Biochemist: The target is a YbjN domain-containing protein from Myxococcia.

Target sequence: MAGEMAALGVQDVKAILDERAWSPRQLDEHTLRCTLESDAGEIRLVVRHAGPWIYLAVLPFLEAAELKPWGSGKYPPRFLGRILAVNYNLTLVKFALDDDGDLTLRAELPTESMQRGEIEVALDLLVGVTQQYRIPVRDALLDAGRATERPSMLPPAPASQPPLASDDPMEGEPAIEVHAPSVELDSKPLPRDP

Starting minibinder: SKESKEDKKFREKMQKRYKLIEKMQKKLKKKGVSFDELVKGMQEFQGKLPKRASSREIMKIMSKATLKYMAKLFKKHFGKDDLLDEYDDIEEDD

Modelled complex:
Amino acid sequence: MAGEMAALGVQDVKAILDERAWSPRQLDEHTLRCTLESDAGEIRLVVRHAGPWIYLAVLPFLEAAELKPWGSGKYPPRFLGRILAVNYNLTLVKFALDDDGDLTLRAELPTESMQRGEIEVALDLLVGVTQQYRIPVRDALLDAGRATERPSMLPPAPASQPPLASDDPMEGEPAIEVHAPSVELDSKPLPRDP
Amino acid sequence: SKESKEDKKFREKMQKRYKLIEKMQKKLKKKGVSFDELVKGMQEFQGKLPKRASSREIMKIMSKATLKYMAKLFKKHFGKDDLLDEYDDIEEDD
Repeated sequence: MAGEMAALGVQDVKAILDERAWSPRQLDEHTLRCTLESDAGEIRLVVRHAGPWIYLAVLPFLEAAELKPWGSGKYPPRFLGRILAVNYNLTLVKFALDDDGDLTLRAELPTESMQRGEIEVALDLLVGVTQQYRIPVRDALLDAGRATERPSMLPPAPASQPPLASDDPMEGEPAIEVHAPSVELDSKPLPRDP
Repeated sequence: SKESKEDKKFREKMQKRYKLIEKMQKKLKKKGVSFDELVKGMQEFQGKLPKRASSREIMKIMSKATLKYMAKLFKKHFGKDDLLDEYDDIEEDD
């Protein structure tokens, strides 16, 4: 007898989290949050039902102290490139920047034809991959900060640390070019050599 | 909506592996092991996946392969350590 599957919703995910004693809190009609402890810090899960999708995420992926030197969305390009390379080898889950520019690890599951076991695997992947990658990702961010400071190439200039400009969070980093699209302007392509 | 005893045992085993991976990585980072070396072995299981595998089987293969790599890397840098004893205990239960 096929076709007994009902569309899954946020309450189906909440039931799984309750059964696991992960103590979910419902933030609104469509959103759950729960926090797990691990040796490398908290794992903050967010579940959101939107249209035909259930979004599950670890958000933010990094702790607040790790983010403060950078500000949201201002990560070094070398760090982001390494994160993209990690994504290539992940199954079901992927790193992304959310609308605020915070690093997240996320998955999307359709509400139709989805089984409980697939939700459970997505939850387990989010937690396991977070535990697997949190420390390496922290290290990659720290290493990218050190490379940006490259003091061996220039004399130390006390005022020339653009990625760490303390009082100018809006200035100085390629990552801040992710701000509002001032760009749907004159899409003139740059000349390129073949 | 009730998790079976088998599903709970599986989930707890996977959590145990990832917790040990996390502990080993913390000590490896203190030794200065690079990002590239830490993640290198995390990607090697892809060629070892069976042609057909359930999501649970994939999780089992992923966690086991990752922990095996971490333990090998850890032994290279630390030799004897309580975390390697914990790894041996987990391996025996498989």

All structures and binding effects here are computed, not measured.

What's the predicted effect of the binder change M42->P?

Structural biologist: Strongly negative. M42, in the binder's second helix, rests against the target's Q132 and Y133. With proline, no reliable complex emerges, probably because its ring distorts the helix and it cannot donate a backbone hydrogen bond.

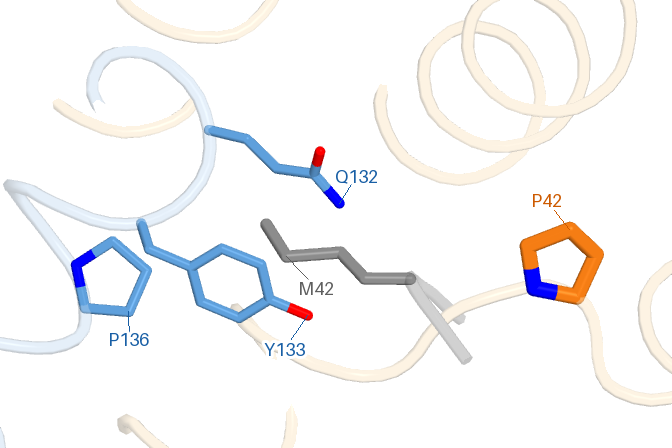
M42->P overlaid on the earlier pose near Q132, Y133 and P136, with the old side chain gray, the new one orange and target residues blue. The close-ups each come from a single predicted structure, whose polar contacts are dashed; the discussion ignores those that don't recur across predictions.

Biochemist: Is K29->V expected to gain or lose affinity?

Structural biologist: Expected to gain, so it becomes the running best. In the first helix, K29 touches the target's I135 and forms a salt bridge with D139. Valine keeps only a packing contact with D139. Elsewhere, binder F35 reaches target V137, while binder V39 leaves target P136. A compact side chain may let the neighboring hydrophobic surfaces settle better.

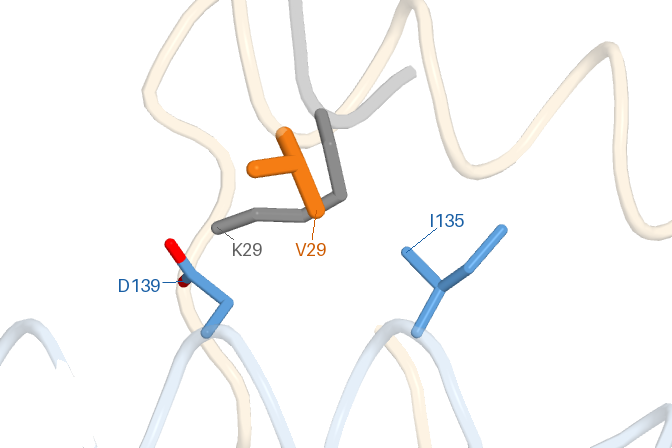
K29->V beside the target's I135 and D139.

Biochemist: Does S55->E make this a weaker binder in the predictions?

Structural biologist: Yes, far weaker. S55, in the third helix, sits against the target's E120 and V121 and hydrogen-bonds to D124. Glutamate leaves the placement uncertain, plausibly because it brings bulk and negative charge between acidic residues.

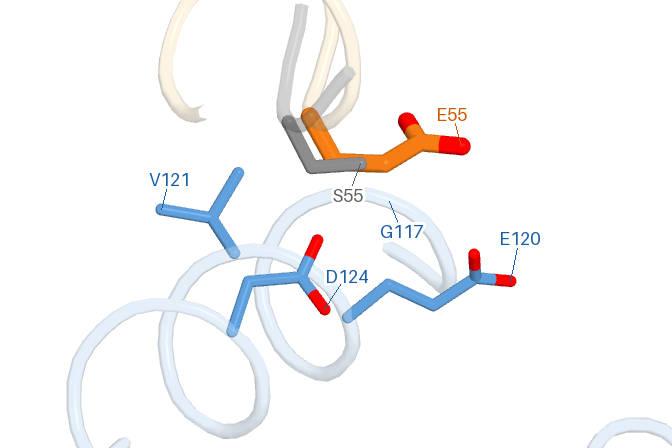
S55->E among the target's E120, V121 and D124.

Biochemist: Tell me whether Y18->A affects modelled binding.

Structural biologist: It seems to: binding weakens sharply. The first-helix tyrosine lies against the target's G128 and Q131, whereas alanine only grazes Q131. The binder also loses E22's hydrogen bond to target S38 and D36's salt bridge to target R82. The ring probably covers surface that a methyl group cannot reach.

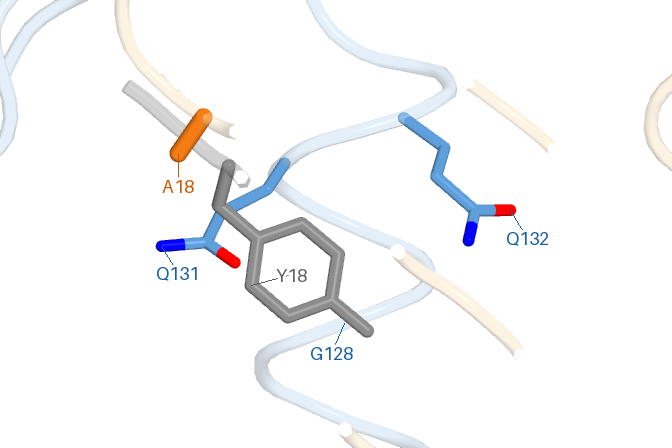
Y18->A facing the target's G128, Q131 and Q132.

Biochemist: Is V39->M predicted to outperform the running best?

Structural biologist: No, it underperforms badly. The second-helix valine touches the target's Y133. Methionine reaches V86 and P136 too, but the binder shifts. Its I21 and M42 pick up contacts, while Y18 leaves target G128 and E22 loses hydrogen bonds to target S38 and the D39 backbone. The longer side chain seems to push the binder out of register.

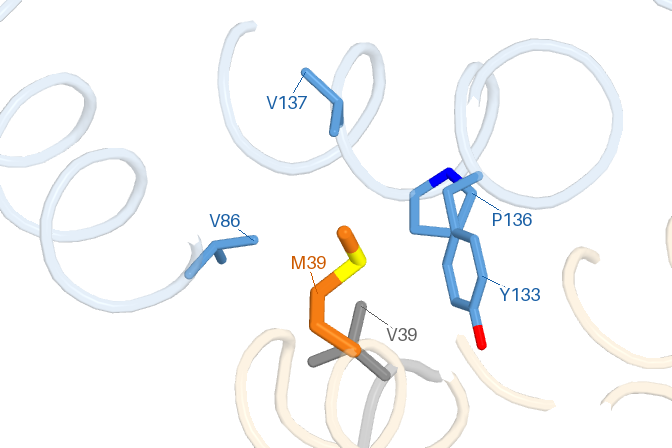
V39->M near the target's V86, Y133 and P136.

Biochemist: What's the computed verdict on T66->V?

Structural biologist: Unfavorable: much weaker binding. T66, in the third helix, touches and hydrogen-bonds to the target's Q132. With valine, the binder finds no dependable position. The shapes are similar, which suggests that the hydroxyl matters beside this polar residue.

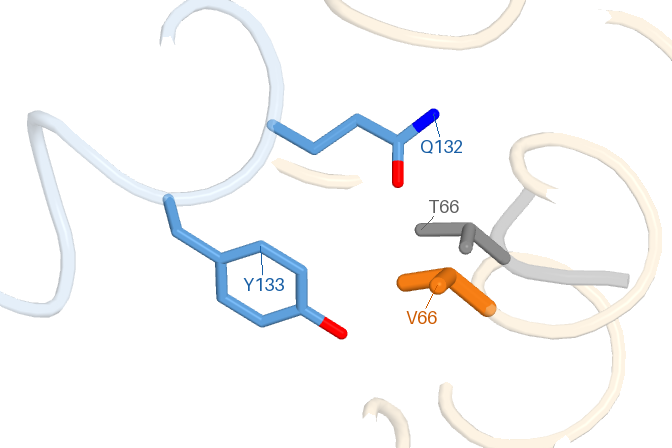
T66->V next to the target's Q132 and Y133.

Biochemist: How does F35->D affect predicted binding?

Structural biologist: Very negatively. F35, in the second helix, nestles among the target's R82, V86, P136, V137 and A140. Aspartate yields no convincing complex. Despite the nearby arginine, this patch is mostly nonpolar, so replacing the ring with a small charged group is probably costly.

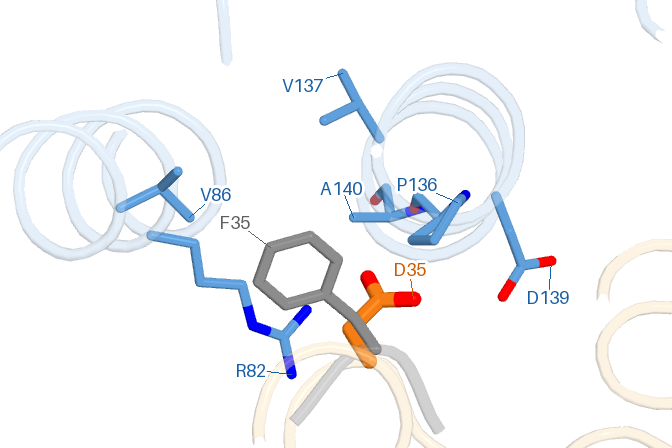
F35->D overlaid on the earlier pose among the target's R82, V86, P136, V137 and A140.

Biochemist: Would you expect S1->K to gain or lose affinity?

Structural biologist: Likely neither; predicted affinity holds, and the running best stays. Serine and lysine both just brush the target's E19. The binder's terminus is probably too loose for the added charge to help.

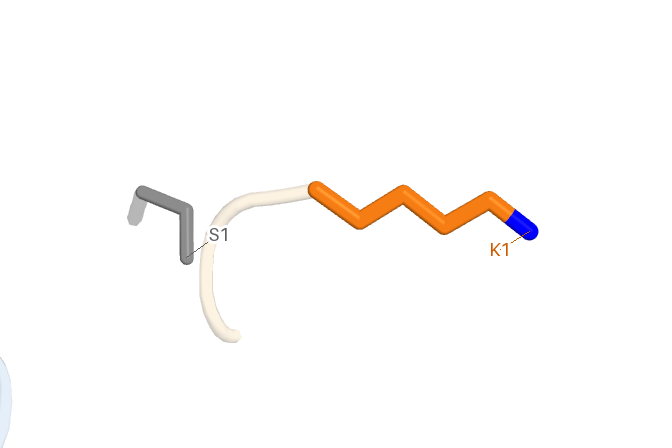
S1->K with the old binder overlaid on the new pose and no target residue close enough to draw.

Biochemist: Is the D36->Q variant modelled as a weaker binder?

Structural biologist: Yes, much weaker. D36, in the second helix, forms a salt bridge with the target's R82, and with glutamine the docking becomes uncertain. Losing the charge attraction is a possible cause, though not a proven one.

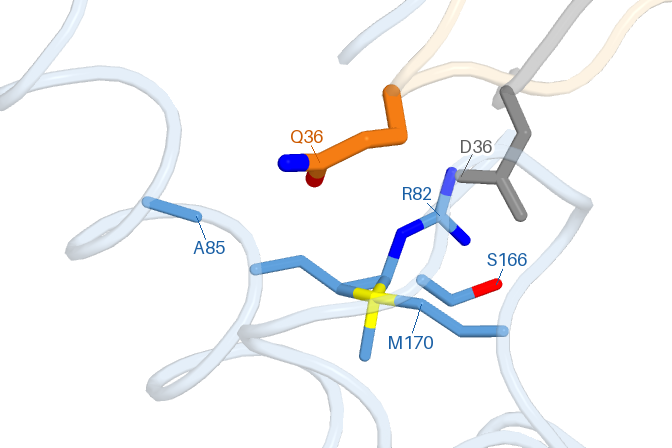
D36->Q near the target's R82 and A85.

Biochemist: Does I58->E alter binding in the predictions?

Structural biologist: It seems to: binding falls steeply. I58, in the third helix, leans on the target's V121. Glutamate gives no trustworthy arrangement, probably because a carboxylate is poorly solvated against a hydrophobic partner.

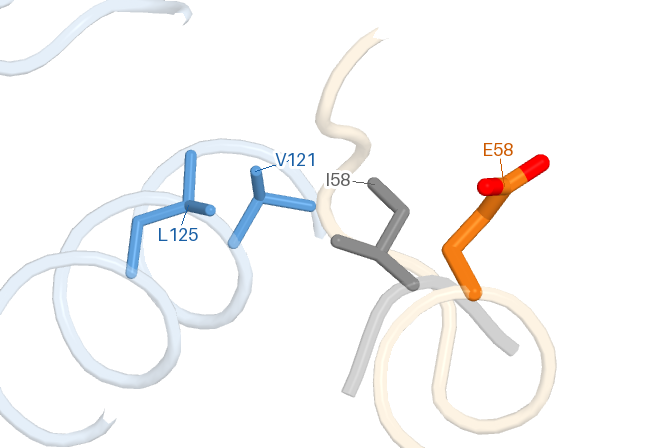
I58->E overlaid on the earlier pose by the target's V121 and L125.

Biochemist: Is it correct that V33->L beats the running best in computed binding?

Structural biologist: Incorrect; it falls far short. V33, in the loop between the first two helices, only skims the target's D139, yet leucine leaves no well-defined complex. That faint contact doesn't explain the loss; the binder's own turn may be disturbed.

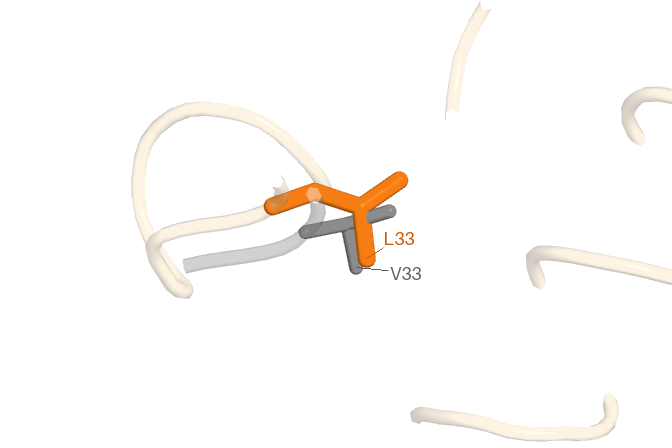
V33->L overlaid on the earlier pose, with no target residue close enough to draw.

Biochemist: What's the predicted verdict on M42->A?

Structural biologist: Indifferent: no real change, so we keep methionine. Its packing against the target's Q132 and Y133 gives way to glancing contacts with those residues and N89. Binder M59 gains target V121, while binder Q43 leaves target N89 and T66 loses its hydrogen bond to Q132. Apparently that bond can be spared here, and proline's problem is more likely the backbone than the missing bulk.

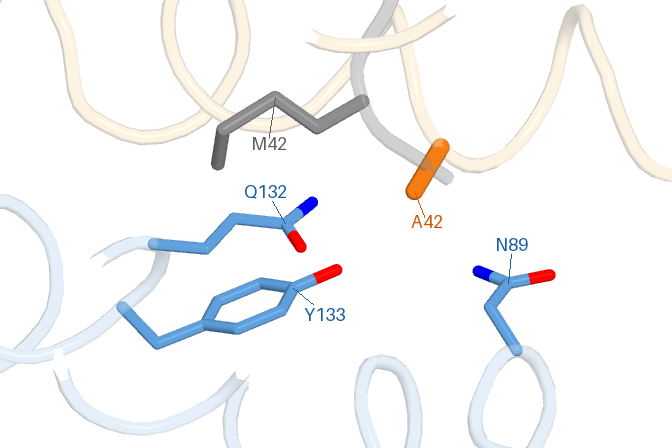
M42->A facing the target's N89, Q132 and Y133.

Biochemist: What's the modelled effect of L49->F?

Structural biologist: Negative. In this loop between the second and third helices, neither leucine nor phenylalanine makes lasting contact with the target, so the contacts offer no explanation.

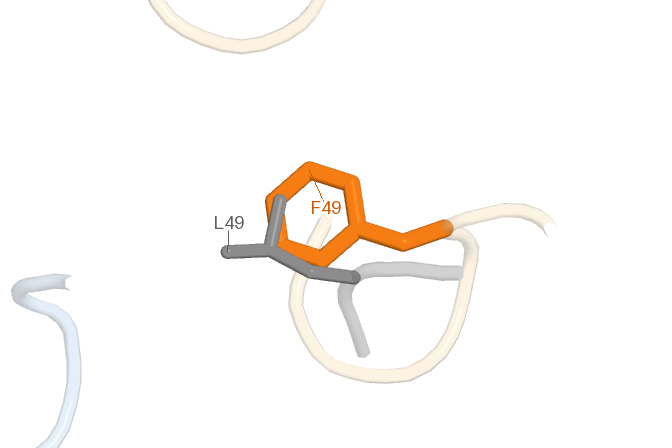
L49->F with the old binder overlaid on the new pose and no target residue close enough to draw.

Biochemist: Assess whether K23->N is predicted to gain or lose affinity.

Structural biologist: Likely to lose. Both residues touch the target's D39 only lightly from the first helix, and binder E22 even gains a hydrogen bond to the target's A40 backbone. Asparagine may give up longer-range attraction to D39, or support the helix less well.

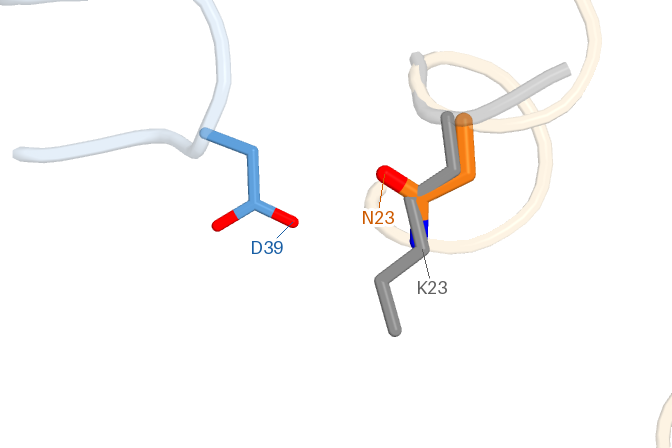
K23->N near the target's D39.

Biochemist: Might S55->Y weaken the computed binding?

Structural biologist: Yes, greatly. Tyrosine replaces the serine that fits against the target's E120 and V121 and hydrogen-bonds to D124, and no credible complex results. Since a neutral ring fares as poorly as glutamate, limited room is the likelier shared cause.

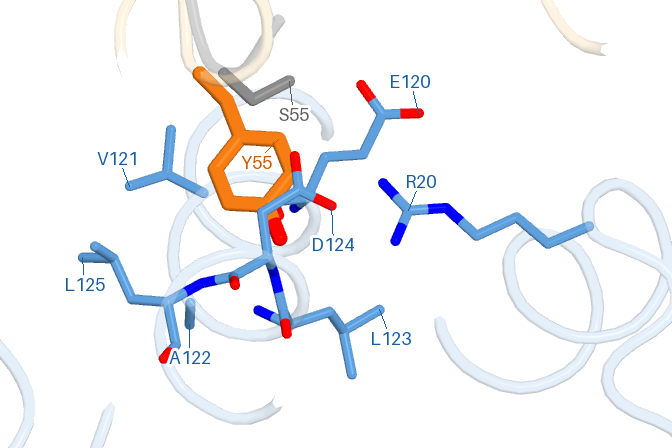
S55->Y overlaid on the earlier pose near the target's E120, V121 and D124.

Biochemist: Tell me whether M42->L affects predicted binding.

Structural biologist: It seems to: binding drops markedly. Methionine lies along the target's Q132 and Y133, but with leucine the binder's position is unresolved. Because alanine is tolerated, I suspect the branched side chain cannot fit where a flexible or tiny one can.

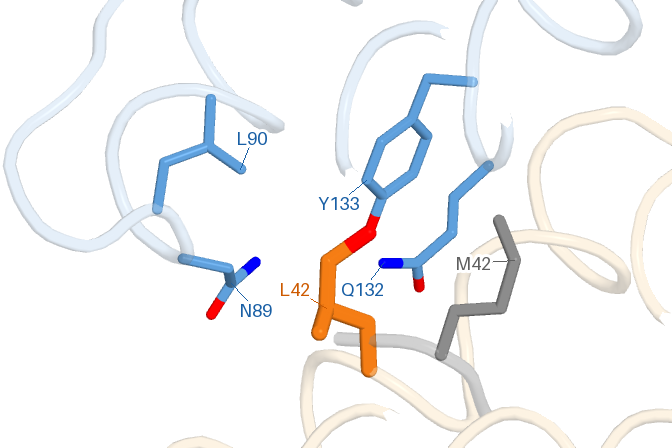
M42->L among the target's N89, L90, Q132 and Y133.

Biochemist: Should we expect Q25->Y to outperform the running best?

Structural biologist: No, it is predicted to do far worse. Q25, in the first helix, hydrogen-bonds to the target's Q132 backbone and rests on I135 and P136. Tyrosine produces no reliable docking; its rigid ring probably crowds the site and cannot reproduce that bond.

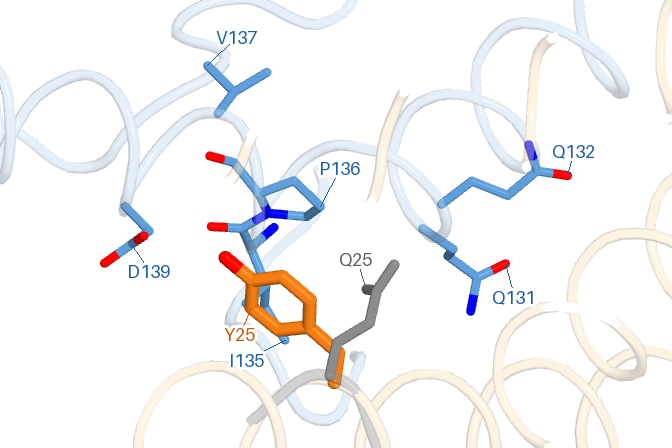
Q25->Y overlaid on the earlier pose near the target's Q132, I135 and P136.

Biochemist: What's the computed verdict on K60->D?

Structural biologist: Favorable: stronger binding, and a new running best. Neither residue at this third-helix position steadily contacts the target, so the effect is presumably indirect. New hydrogen bonds join binder E22 to the target's A40 backbone, the binder's M42 backbone to target Q132, and binder Q43 to target Y133. Meanwhile, the binder's Y18 leaves target G128, E22 lets go of target S38, and D36 loses its salt bridge with target R82, so that bridge isn't indispensable.

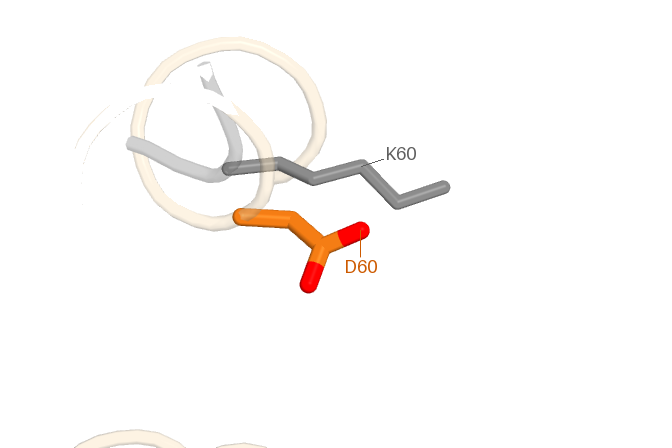
K60->D, with no target residue close enough to draw.

Biochemist: Which design is best overall?

Structural biologist: The one carrying K29->V + K60->D. It is predicted to bind far better than the starting design, with a confidently modelled interface.

Its sequence: SKESKEDKKFREKMQKRYKLIEKMQKKLVKKGVSFDELVKGMQEFQGKLPKRASSREIMDIMSKATLKYMAKLFKKHFGKDDLLDEYDDIEEDD

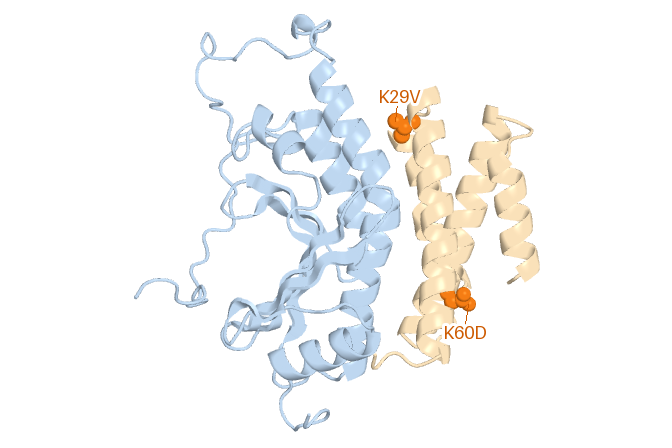
The final complex, with the target pale blue, the binder pale orange and the side chains changed by K29->V + K60->D as orange spheres.

Biochemist: What does this target want from a binder?

Structural biologist: The predictions favor close-fitting helices around the target's stretch from E120 to A140. On the binder, they favor aromatic F35 in the patch of V86, P136, V137 and A140, and Y18 against Q131. Compact V29 and V39 suit the target's D139 and Y133, respectively. Binder position 42 accepts methionine or alanine, and position 58 appears to need a hydrophobic side chain.

Polar fit also counts: binder Q25 and T66 bond to target Q132, and small S55 to D124. Binder E22 and K26 hold the backbone around target D39, Q43 bonds to Q132 and Y133, and M59 and M62 add nonpolar packing, though none of these is tested by a change. Retaining the binder's K23, V33, D36 and L49 and placing aspartate at 60 is also favored, for less clear reasons.

The predictions argue against extra bulk at binder positions 25, 39 and 55, proline or leucine at 42, negative charge at 35 or 58, and removing Y18's ring or T66's hydroxyl.